User: The target is the quinol monooxygenase YgiN from Comamonadaceae.

Target sequence: MPVIKLFTAQAVTVDTAEALAQELELLCTGPLRAQPSAIQIVLMQAVSPRGAAVLLEAHYRDQPYRDGQALAAFMDGAEQAVRRHLGTVPRIRCFAIDQATLHARH

Starting minibinder: GKTIEVKYKGYKIIVKASSGIIRVDKKKNATAIFIQAPDRLYFFIFDKDGNLLIQSKSDKVKIIKI

Backbone model:
């Protein structure tokens, strides 16, 4: 964890998916200070009848260093990455999860 | 004021900040330069060919192609 979920109706080529994922990965290891092995990035093709054409969700353990500045940097970078690869401004939602209540395997 | 300068693949990145810690994170097809300054984290992401893809938006940032 972090887990990055991106929902778009657009067909995304393998090359675009890889490039976008590498940029999102760098935004996790940089602003969010994630370990590379803990990052999951999933691009999901989906119909979005309401809201923005692209939705990006970030789910991560709440940490002192994942503060407002770190999240602002992450969201700014993610918006730029999505705009460049997918041609639209995404809606971005970040969910900090209390480590004491998070149950995870692997 | 003080600045932090970093050169990478034909770019000079200049950030107006009193101090900063520079980190470089390299992936197969992209490289990020992070500058953690007291006011914020600055980031610059380049593709494998050295083209700037993503950058912090700030009046404290200047990027020069050299």
């Amino acid at each position: 964890m972090p887990v990055i979920k991106l929902f778009t109706a657009q067909a995304v080529t393998v090359d675009t998916a890889e490039a976008l994922a590498q940029e999102l990965e760098l935004l996790c290891t940089g602003p969010l200070r994630a370990q590379p092995s803990a990052i999951q990035i999933v691009l999901m093709q989906a119909v979005s009848p309401r809201g923005a054409a692209v939705l990006l969700e970030a789910h991560y353990r709440d940490q002192p260093y994942r503060d407002g500045q770190a999240l602002a940097a992450f969201m700014d970078g993610a918006e730029q990455a999505v705009r460049r690869h997918l041609g639209t401004v995404p809606r971005i939602r970040c969910f900090a999860i209390d480590q004491a209540t998070l149950h995870a395997r692997h | 004021g003080k600045t932090i300068e970093v050169k990478y693949k034909g770019y000079k990145i200049i950030v107006k900040a009193s101090s900063g810690i520079i980190r470089v994170d390299k992936k197969k097809n992209a490289t990020a330069i992070f500058i953690q300054a007291p006011d914020r984290l600055y980031f610059f992401i380049f593709d494998k060919d050295g083209n700037l893809l993503i950058q912090s938006k700030s009046d404290k940032v200047k990027i020069i192609k050299i």

Model: All structures and binding effects discussed here are computed predictions, not laboratory measurements.

User: What's the likely effect of glutamate in place of the binder's Gln36?

Model: Likely a gain in binding, so this becomes the parent, the design that the next swap builds on. On strand 4, glutamine only grazes the target's Arg33 and Gln69. Glutamate is similar in size but negatively charged, and its new salt bridge with Arg33 probably explains the gain.

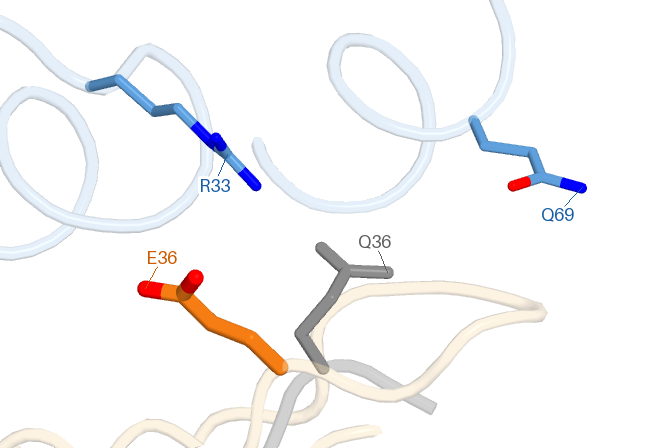
Glutamate (orange) in place of Gln36 (gray), with the target's Arg33 and Gln69 in blue. These views use one predicted model apiece and draw its polar contacts as dashes; the text follows the consensus of the predictions, so the two can differ.

User: If we introduce serine in place of Ala32 and glutamine in place of Phe34, should we expect improvement?

Model: No, expect a large decline. Serine keeps alanine's contact with target Leu26, but where phenylalanine rests against target Gly30, glutamine hardly reaches it. Binder Glu36 also loses its salt bridge. Glycine leaves room for a flat ring against the helix, so losing that ring may matter, though neither swap is tested alone.

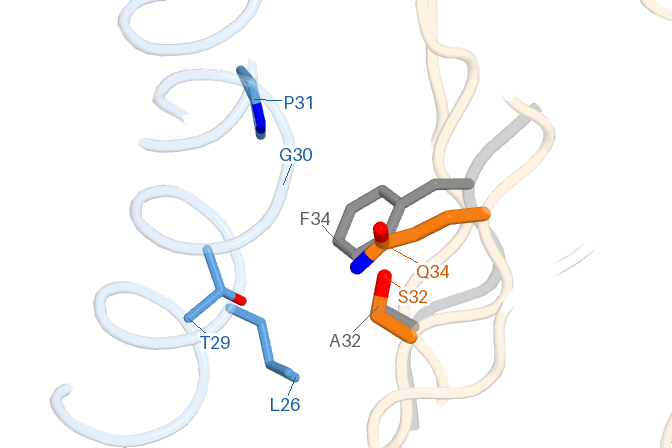
Glutamine in place of Phe34 and serine in place of Ala32, with target Leu26, Thr29, Gly30 and Pro31.

User: Is the variant with lysine in place of Arg23 worse at binding than the parent?

Model: Yes, it is predicted to be worse. Arginine, on strand 3, donates a hydrogen bond to the backbone of target Thr29, whereas lysine finds no lasting contact. Binder Glu36 loses its salt bridge, and binder Asp39 its backbone bond to target Gln69. Positive charge alone seems insufficient here.

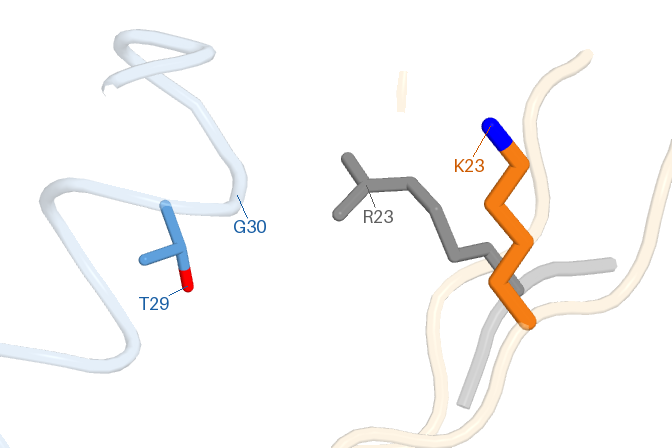
Lysine in place of Arg23, with target Thr29 and Gly30.

User: I only have budget for variants that improve binding. Does proline in place of Phe43 qualify?

Model: It qualifies; predicted binding goes up, and proline joins the parent. The phenylalanine on strand 5 touches target Leu27, Ala73 and Gly77, while proline touches only Ala73. Binder Leu53 gains contact with target Glu23, but other contacts with target Gln69 and Ala81 disappear. Proline often disrupts strands, and these contacts do not readily explain the gain.

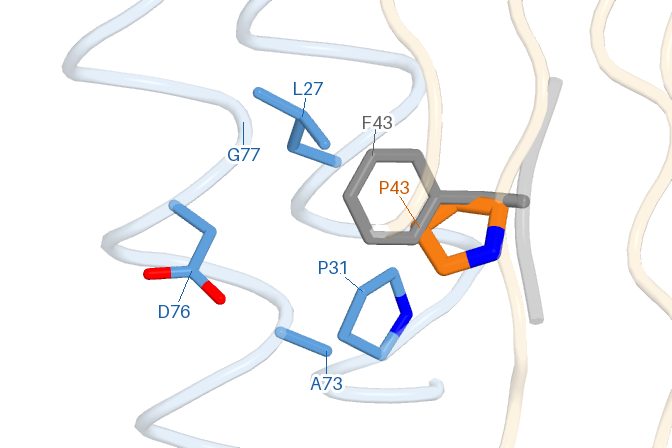
Proline in place of Phe43, with target Leu27, Pro31, Ala73, Asp76 and Gly77.

User: What's the likely effect of glutamate in place of Ile45?

Model: Likely a large loss in binding. Isoleucine, on strand 5, sits against target Leu26 and Leu27. The variant cannot be placed reliably on the target, so its contacts are unknown, but burying a charge against two leucines would probably be costly.

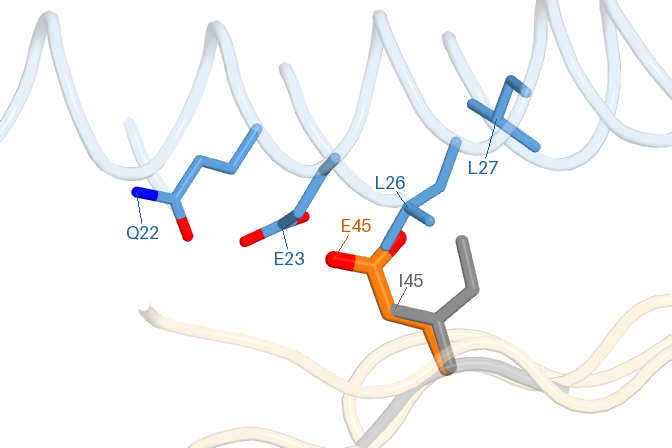
Glutamate in place of Ile45, overlaid on the parent's pose, with target Gln22, Glu23, Leu26 and Leu27.

User: If we put glutamine in place of Arg23, should the binder improve?

Model: No, expect a steep decline. The swap removes a positive charge near the target's Arg33, which might seem helpful, but it also loses the bond to target Thr29. Glutamine can donate hydrogen bonds, yet may be too short to make this one.

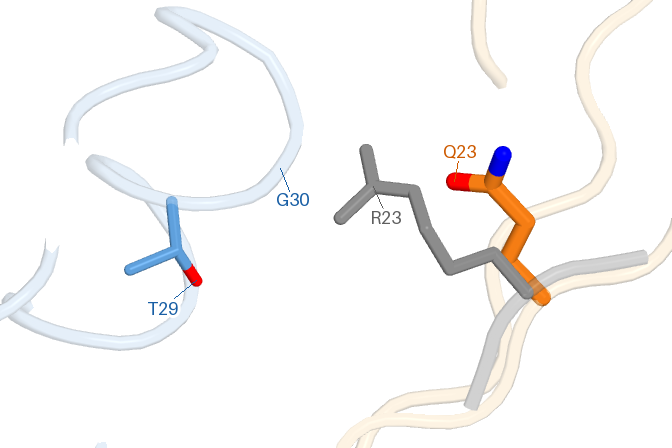
Glutamine in place of Arg23, with target Thr29 and Gly30.

User: Is asparagine in place of Gln55 worse for binding than the parent?

Model: No, the predictions are comparable, and the parent keeps glutamine. Both residues bond to target Gln80 through their own backbone on strand 6, which presumably makes a shorter side chain easy to tolerate.

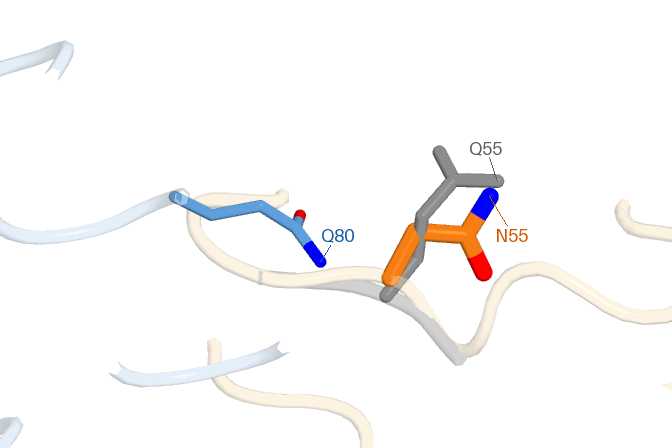
Asparagine in place of Gln55, with target Gln80.

User: Does leucine in place of Glu36 earn a place in my budget?

Model: It doesn't; modelled binding goes down. Uncharged leucine loses the salt bridge with target Arg33 and makes no stable contact instead. That supports the idea that the negative charge is what helps at this position.

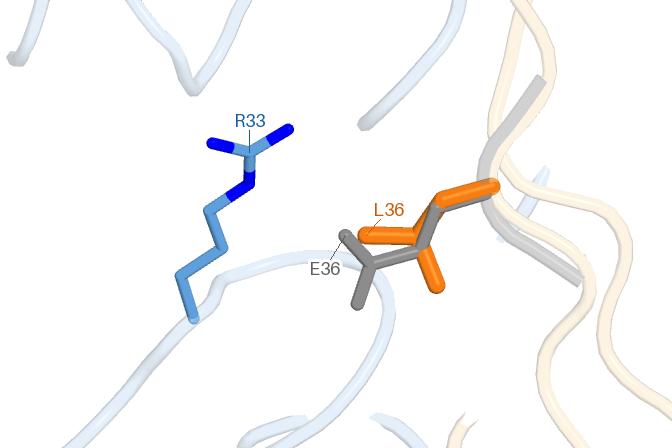
Leucine in place of Glu36, with target Arg33.

User: What's the likely effect of alanine in place of Arg23 plus isoleucine in place of Leu41?

Model: Likely a large loss. Alanine cannot make arginine's bond to target Thr29. On strand 5, leucine touches target Gly30 and Pro31, while isoleucine touches Gly30 and Arg33, and binder Leu53 loses contact with target Glu23. Earlier rounds make the missing arginine a plausible cause, though isoleucine may contribute.

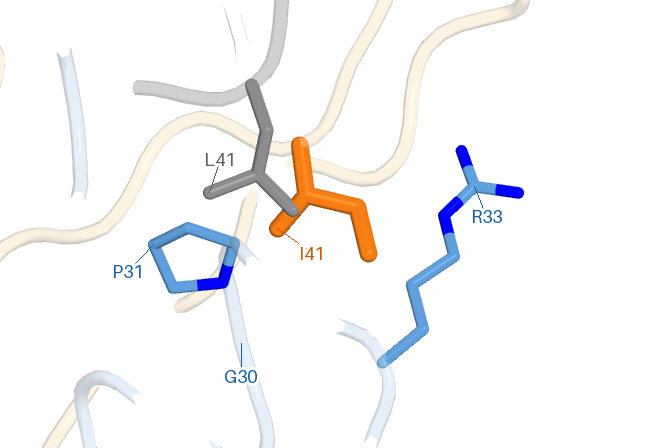
Isoleucine in place of Leu41, with target Gly30, Pro31 and Arg33.

User: With serine in place of Glu36 and lysine in place of Leu53, should we expect improvement?

Model: No, expect a large decline. Serine gives up the salt bridge with target Arg33. Lysine, on strand 6, keeps leucine's backbone bond and packing with target Arg84 but loses its contact with target Glu23. A positive charge beside Arg84 may also be unfavorable, although this round cannot separate the two swaps.

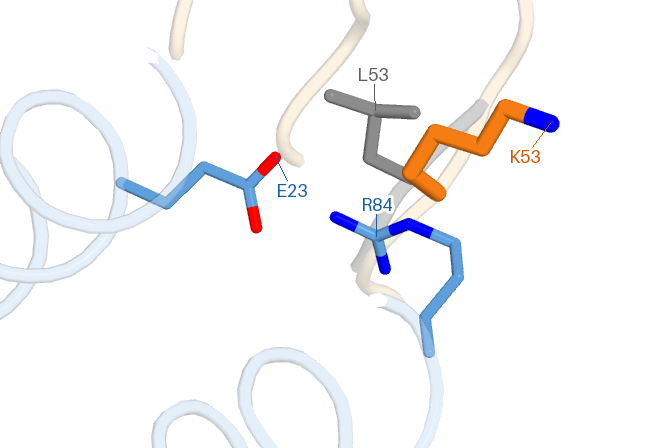
Lysine in place of Leu53, with target Glu23 and Arg84.

User: Is the variant with phenylalanine in place of Asp25 worse than the parent?

Model: Yes, its predicted binding is far worse. Aspartate, on strand 3, lies against target Leu26 and hydrogen-bonds to target Thr29. Phenylalanine cannot form that bond and only brushes Leu26. Despite the hydrophobic neighbor, a small polar side chain seems to fit better.

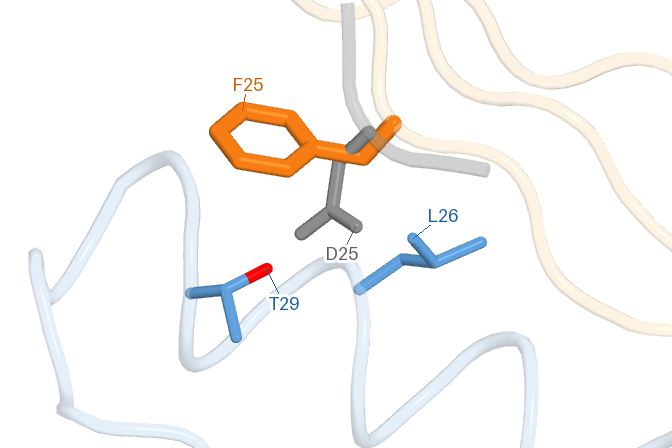
Phenylalanine in place of Asp25, with target Leu26 and Thr29.

User: Does tyrosine in place of Phe34, with proline in place of Glu36, qualify for my budget?

Model: It doesn't; predicted binding falls sharply. Tyrosine stays against target Gly30 and trades packing with target Leu26 for a hydrogen bond to its backbone. Proline loses the salt bridge with target Arg33 and may distort strand 4. Either swap could be responsible, and even an added bond from binder Asn29 to target Gln22 does not compensate.

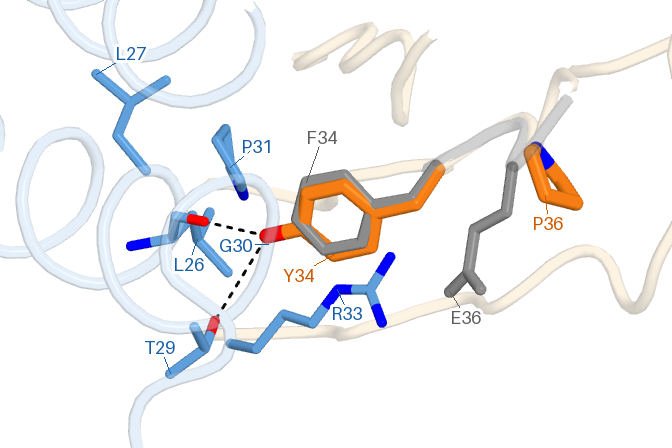
Tyrosine in place of Phe34 and proline in place of Glu36, with target residues including Leu26, Gly30 and Arg33.

User: What's the likely effect of serine in place of both Arg23 and Ile54?

Model: Likely a large loss in binding. In the parent, arginine bonds to target Thr29, and the isoleucine on strand 6 nestles among target Glu23, Gly77 and Gln80. Small, polar serines probably weaken both anchors, but the modelled complex is too uncertain to show their contacts.

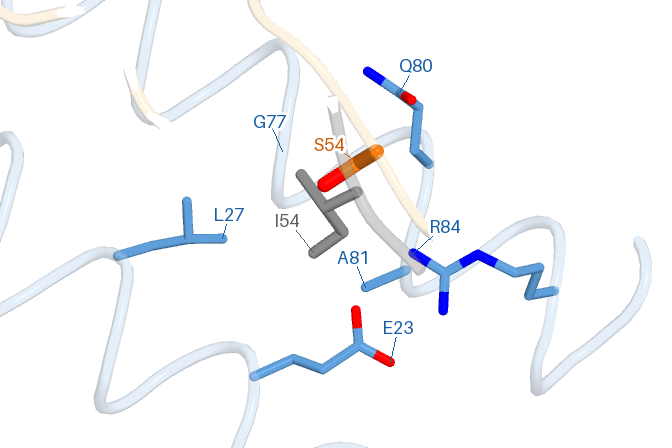
Serine in place of Ile54, with target residues including Glu23, Gly77 and Gln80.

User: If we introduce serine in place of Pro43, should the binder improve?

Model: No, expect a decline. Serine loses proline's contact with target Ala73 and only skims target Pro31. Target Gln69 regains its bond to the backbone of binder Asp39 but loses contact with binder Arg40. Since proline outperforms both phenylalanine and serine, this spot may prefer something compact and nonpolar, or proline's rigid backbone.

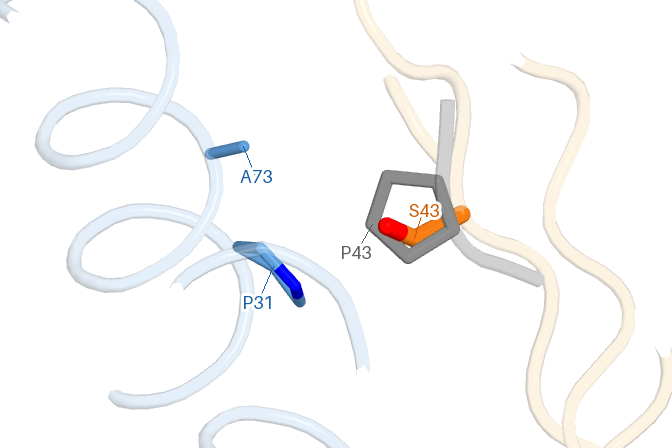
Serine in place of Pro43, with target Pro31 and Ala73.

User: Is the variant with leucine in place of Arg23 worse at binding?

Model: Yes, far worse in the prediction. Leucine has no side-chain donor for target Thr29 and settles against nothing on the target. Added packing elsewhere, with target Pro31 and Ala81, does not make up for it. Arginine's long reach and hydrogen-bonding tip appear hard to replace.

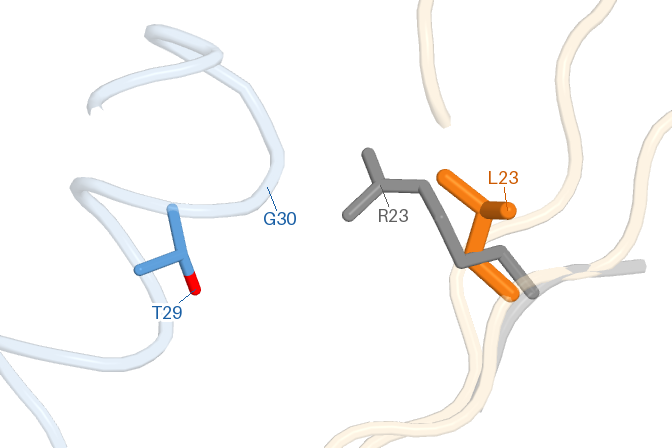
Leucine in place of Arg23, with target Thr29 and Gly30.

User: Is valine in place of Lys27 worth my budget?

Model: It is; computed binding goes up, and valine enters the parent. It loses lysine's salt bridge with target Glu25 but still packs against target Gln22, Glu25 and Leu26. Elsewhere, binder Lys57 gains packing and a salt bridge with target Asp76, while binder Asp25 loses contact with Leu26. Valine favors strands, so it may steady strand 3 while covering the same patch.

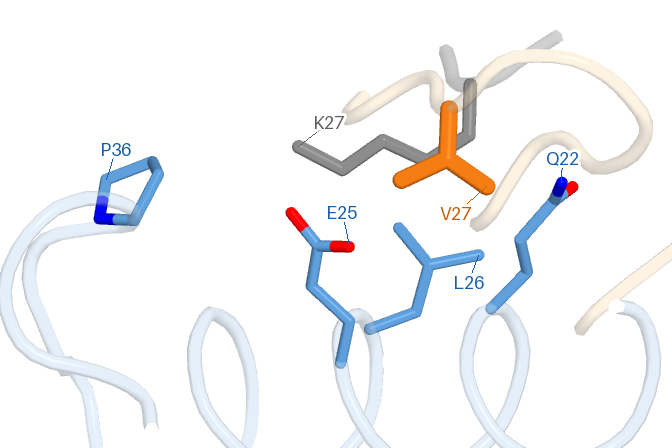
Valine in place of Lys27, with target Gln22, Glu25, Leu26 and Pro36.

User: What's the likely effect of tyrosine in place of Phe34 and histidine in place of Ile54?

Model: Likely a large loss. Tyrosine keeps the ring's contacts and again bonds to the backbone of target Leu26. Histidine retains isoleucine's contacts with target Gly77 and Gln80 and adds Asp76, but binder Lys57 loses its hold on Asp76, and binder Gln55 its backbone bond to Gln80. Histidine may unsettle strand 6, though tyrosine features in both this loss and an earlier one and cannot be cleared.

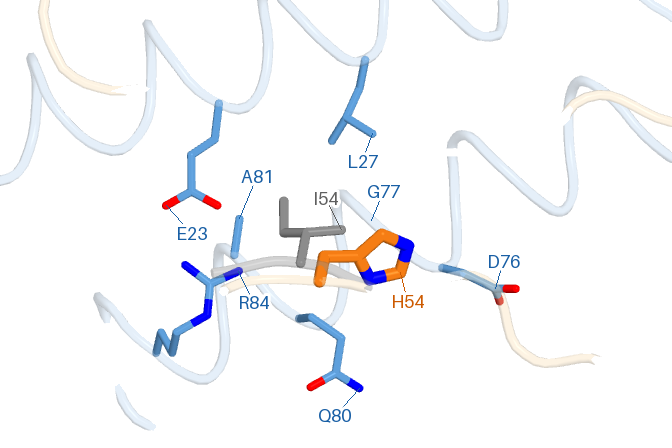
Histidine in place of Ile54, with target residues including Asp76, Gly77 and Gln80.

User: If we introduce leucine in place of Lys12 and glycine in place of Arg40, should we expect improvement?

Model: Yes, improvement is expected, and both swaps are kept. Position 12, on strand 2, has no persistent target contact either way. Glycine gives up most of arginine's contact with target Gln69, but the backbone of neighboring binder Leu41 now bonds to Gln69, and binder Phe34 gains contact with target Leu26.

Binder Arg23 is no longer close to the like charge of target Arg33, while binder Glu36 and Lys57 lose their salt bridges. Glycine may let strand 5 settle differently, but neither swap can take the credit alone.

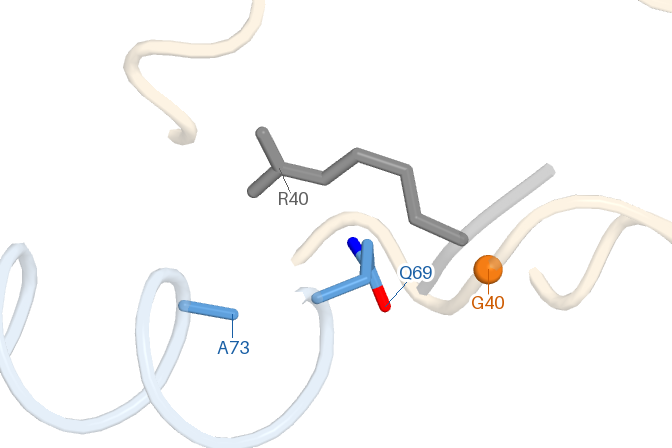
Glycine in place of Arg40, with target Gln69 and Ala73.

User: Which design comes out best overall?

Model: The one carrying Leu12, Val27, Glu36, Gly40 and Pro43. It is predicted to bind far better than the start, with a confidently modelled interface.

Its sequence: GKTIEVKYKGYLIIVKASSGIIRVDKVKNATAIFIEAPDGLYPFIFDKDGNLLIQSKSDKVKIIKI

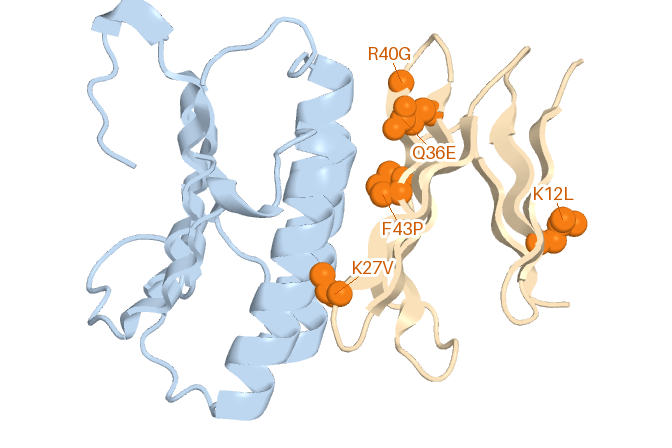
The final complex, with the target pale blue, the binder pale orange and side chains that differ from the start as orange spheres.

User: What does this target want from a binder?

Model: The predictions favor strands that lay nonpolar side chains against the target's helices. Binder Val27, Ala32, Phe34 and Ile45 gather around target Leu26, and binder Leu41 covers target Gly30 and Pro31. The binder's compact Pro43 meets target Ala73, while its Leu53 and Ile54 span target Glu23 and the helix bearing Gln80 and Arg84.

Around that core, they favor arginine at binder position 23 and aspartate at 25, both bonding to target Thr29. The binder's backbone adds bonds to target Gln22, Gln69, Gln80 and Arg84, and position 55 accepts either glutamine or asparagine. Glutamate is preferred to glutamine or leucine at 36, although its salt bridge is absent from the final model.

The predictions argue against replacing binder Arg23, or introducing glutamate at 45, a bulky ring at 25 or serine at 43. More polar residues at 34, 53 and 54 also look risky, though that evidence comes only from paired swaps.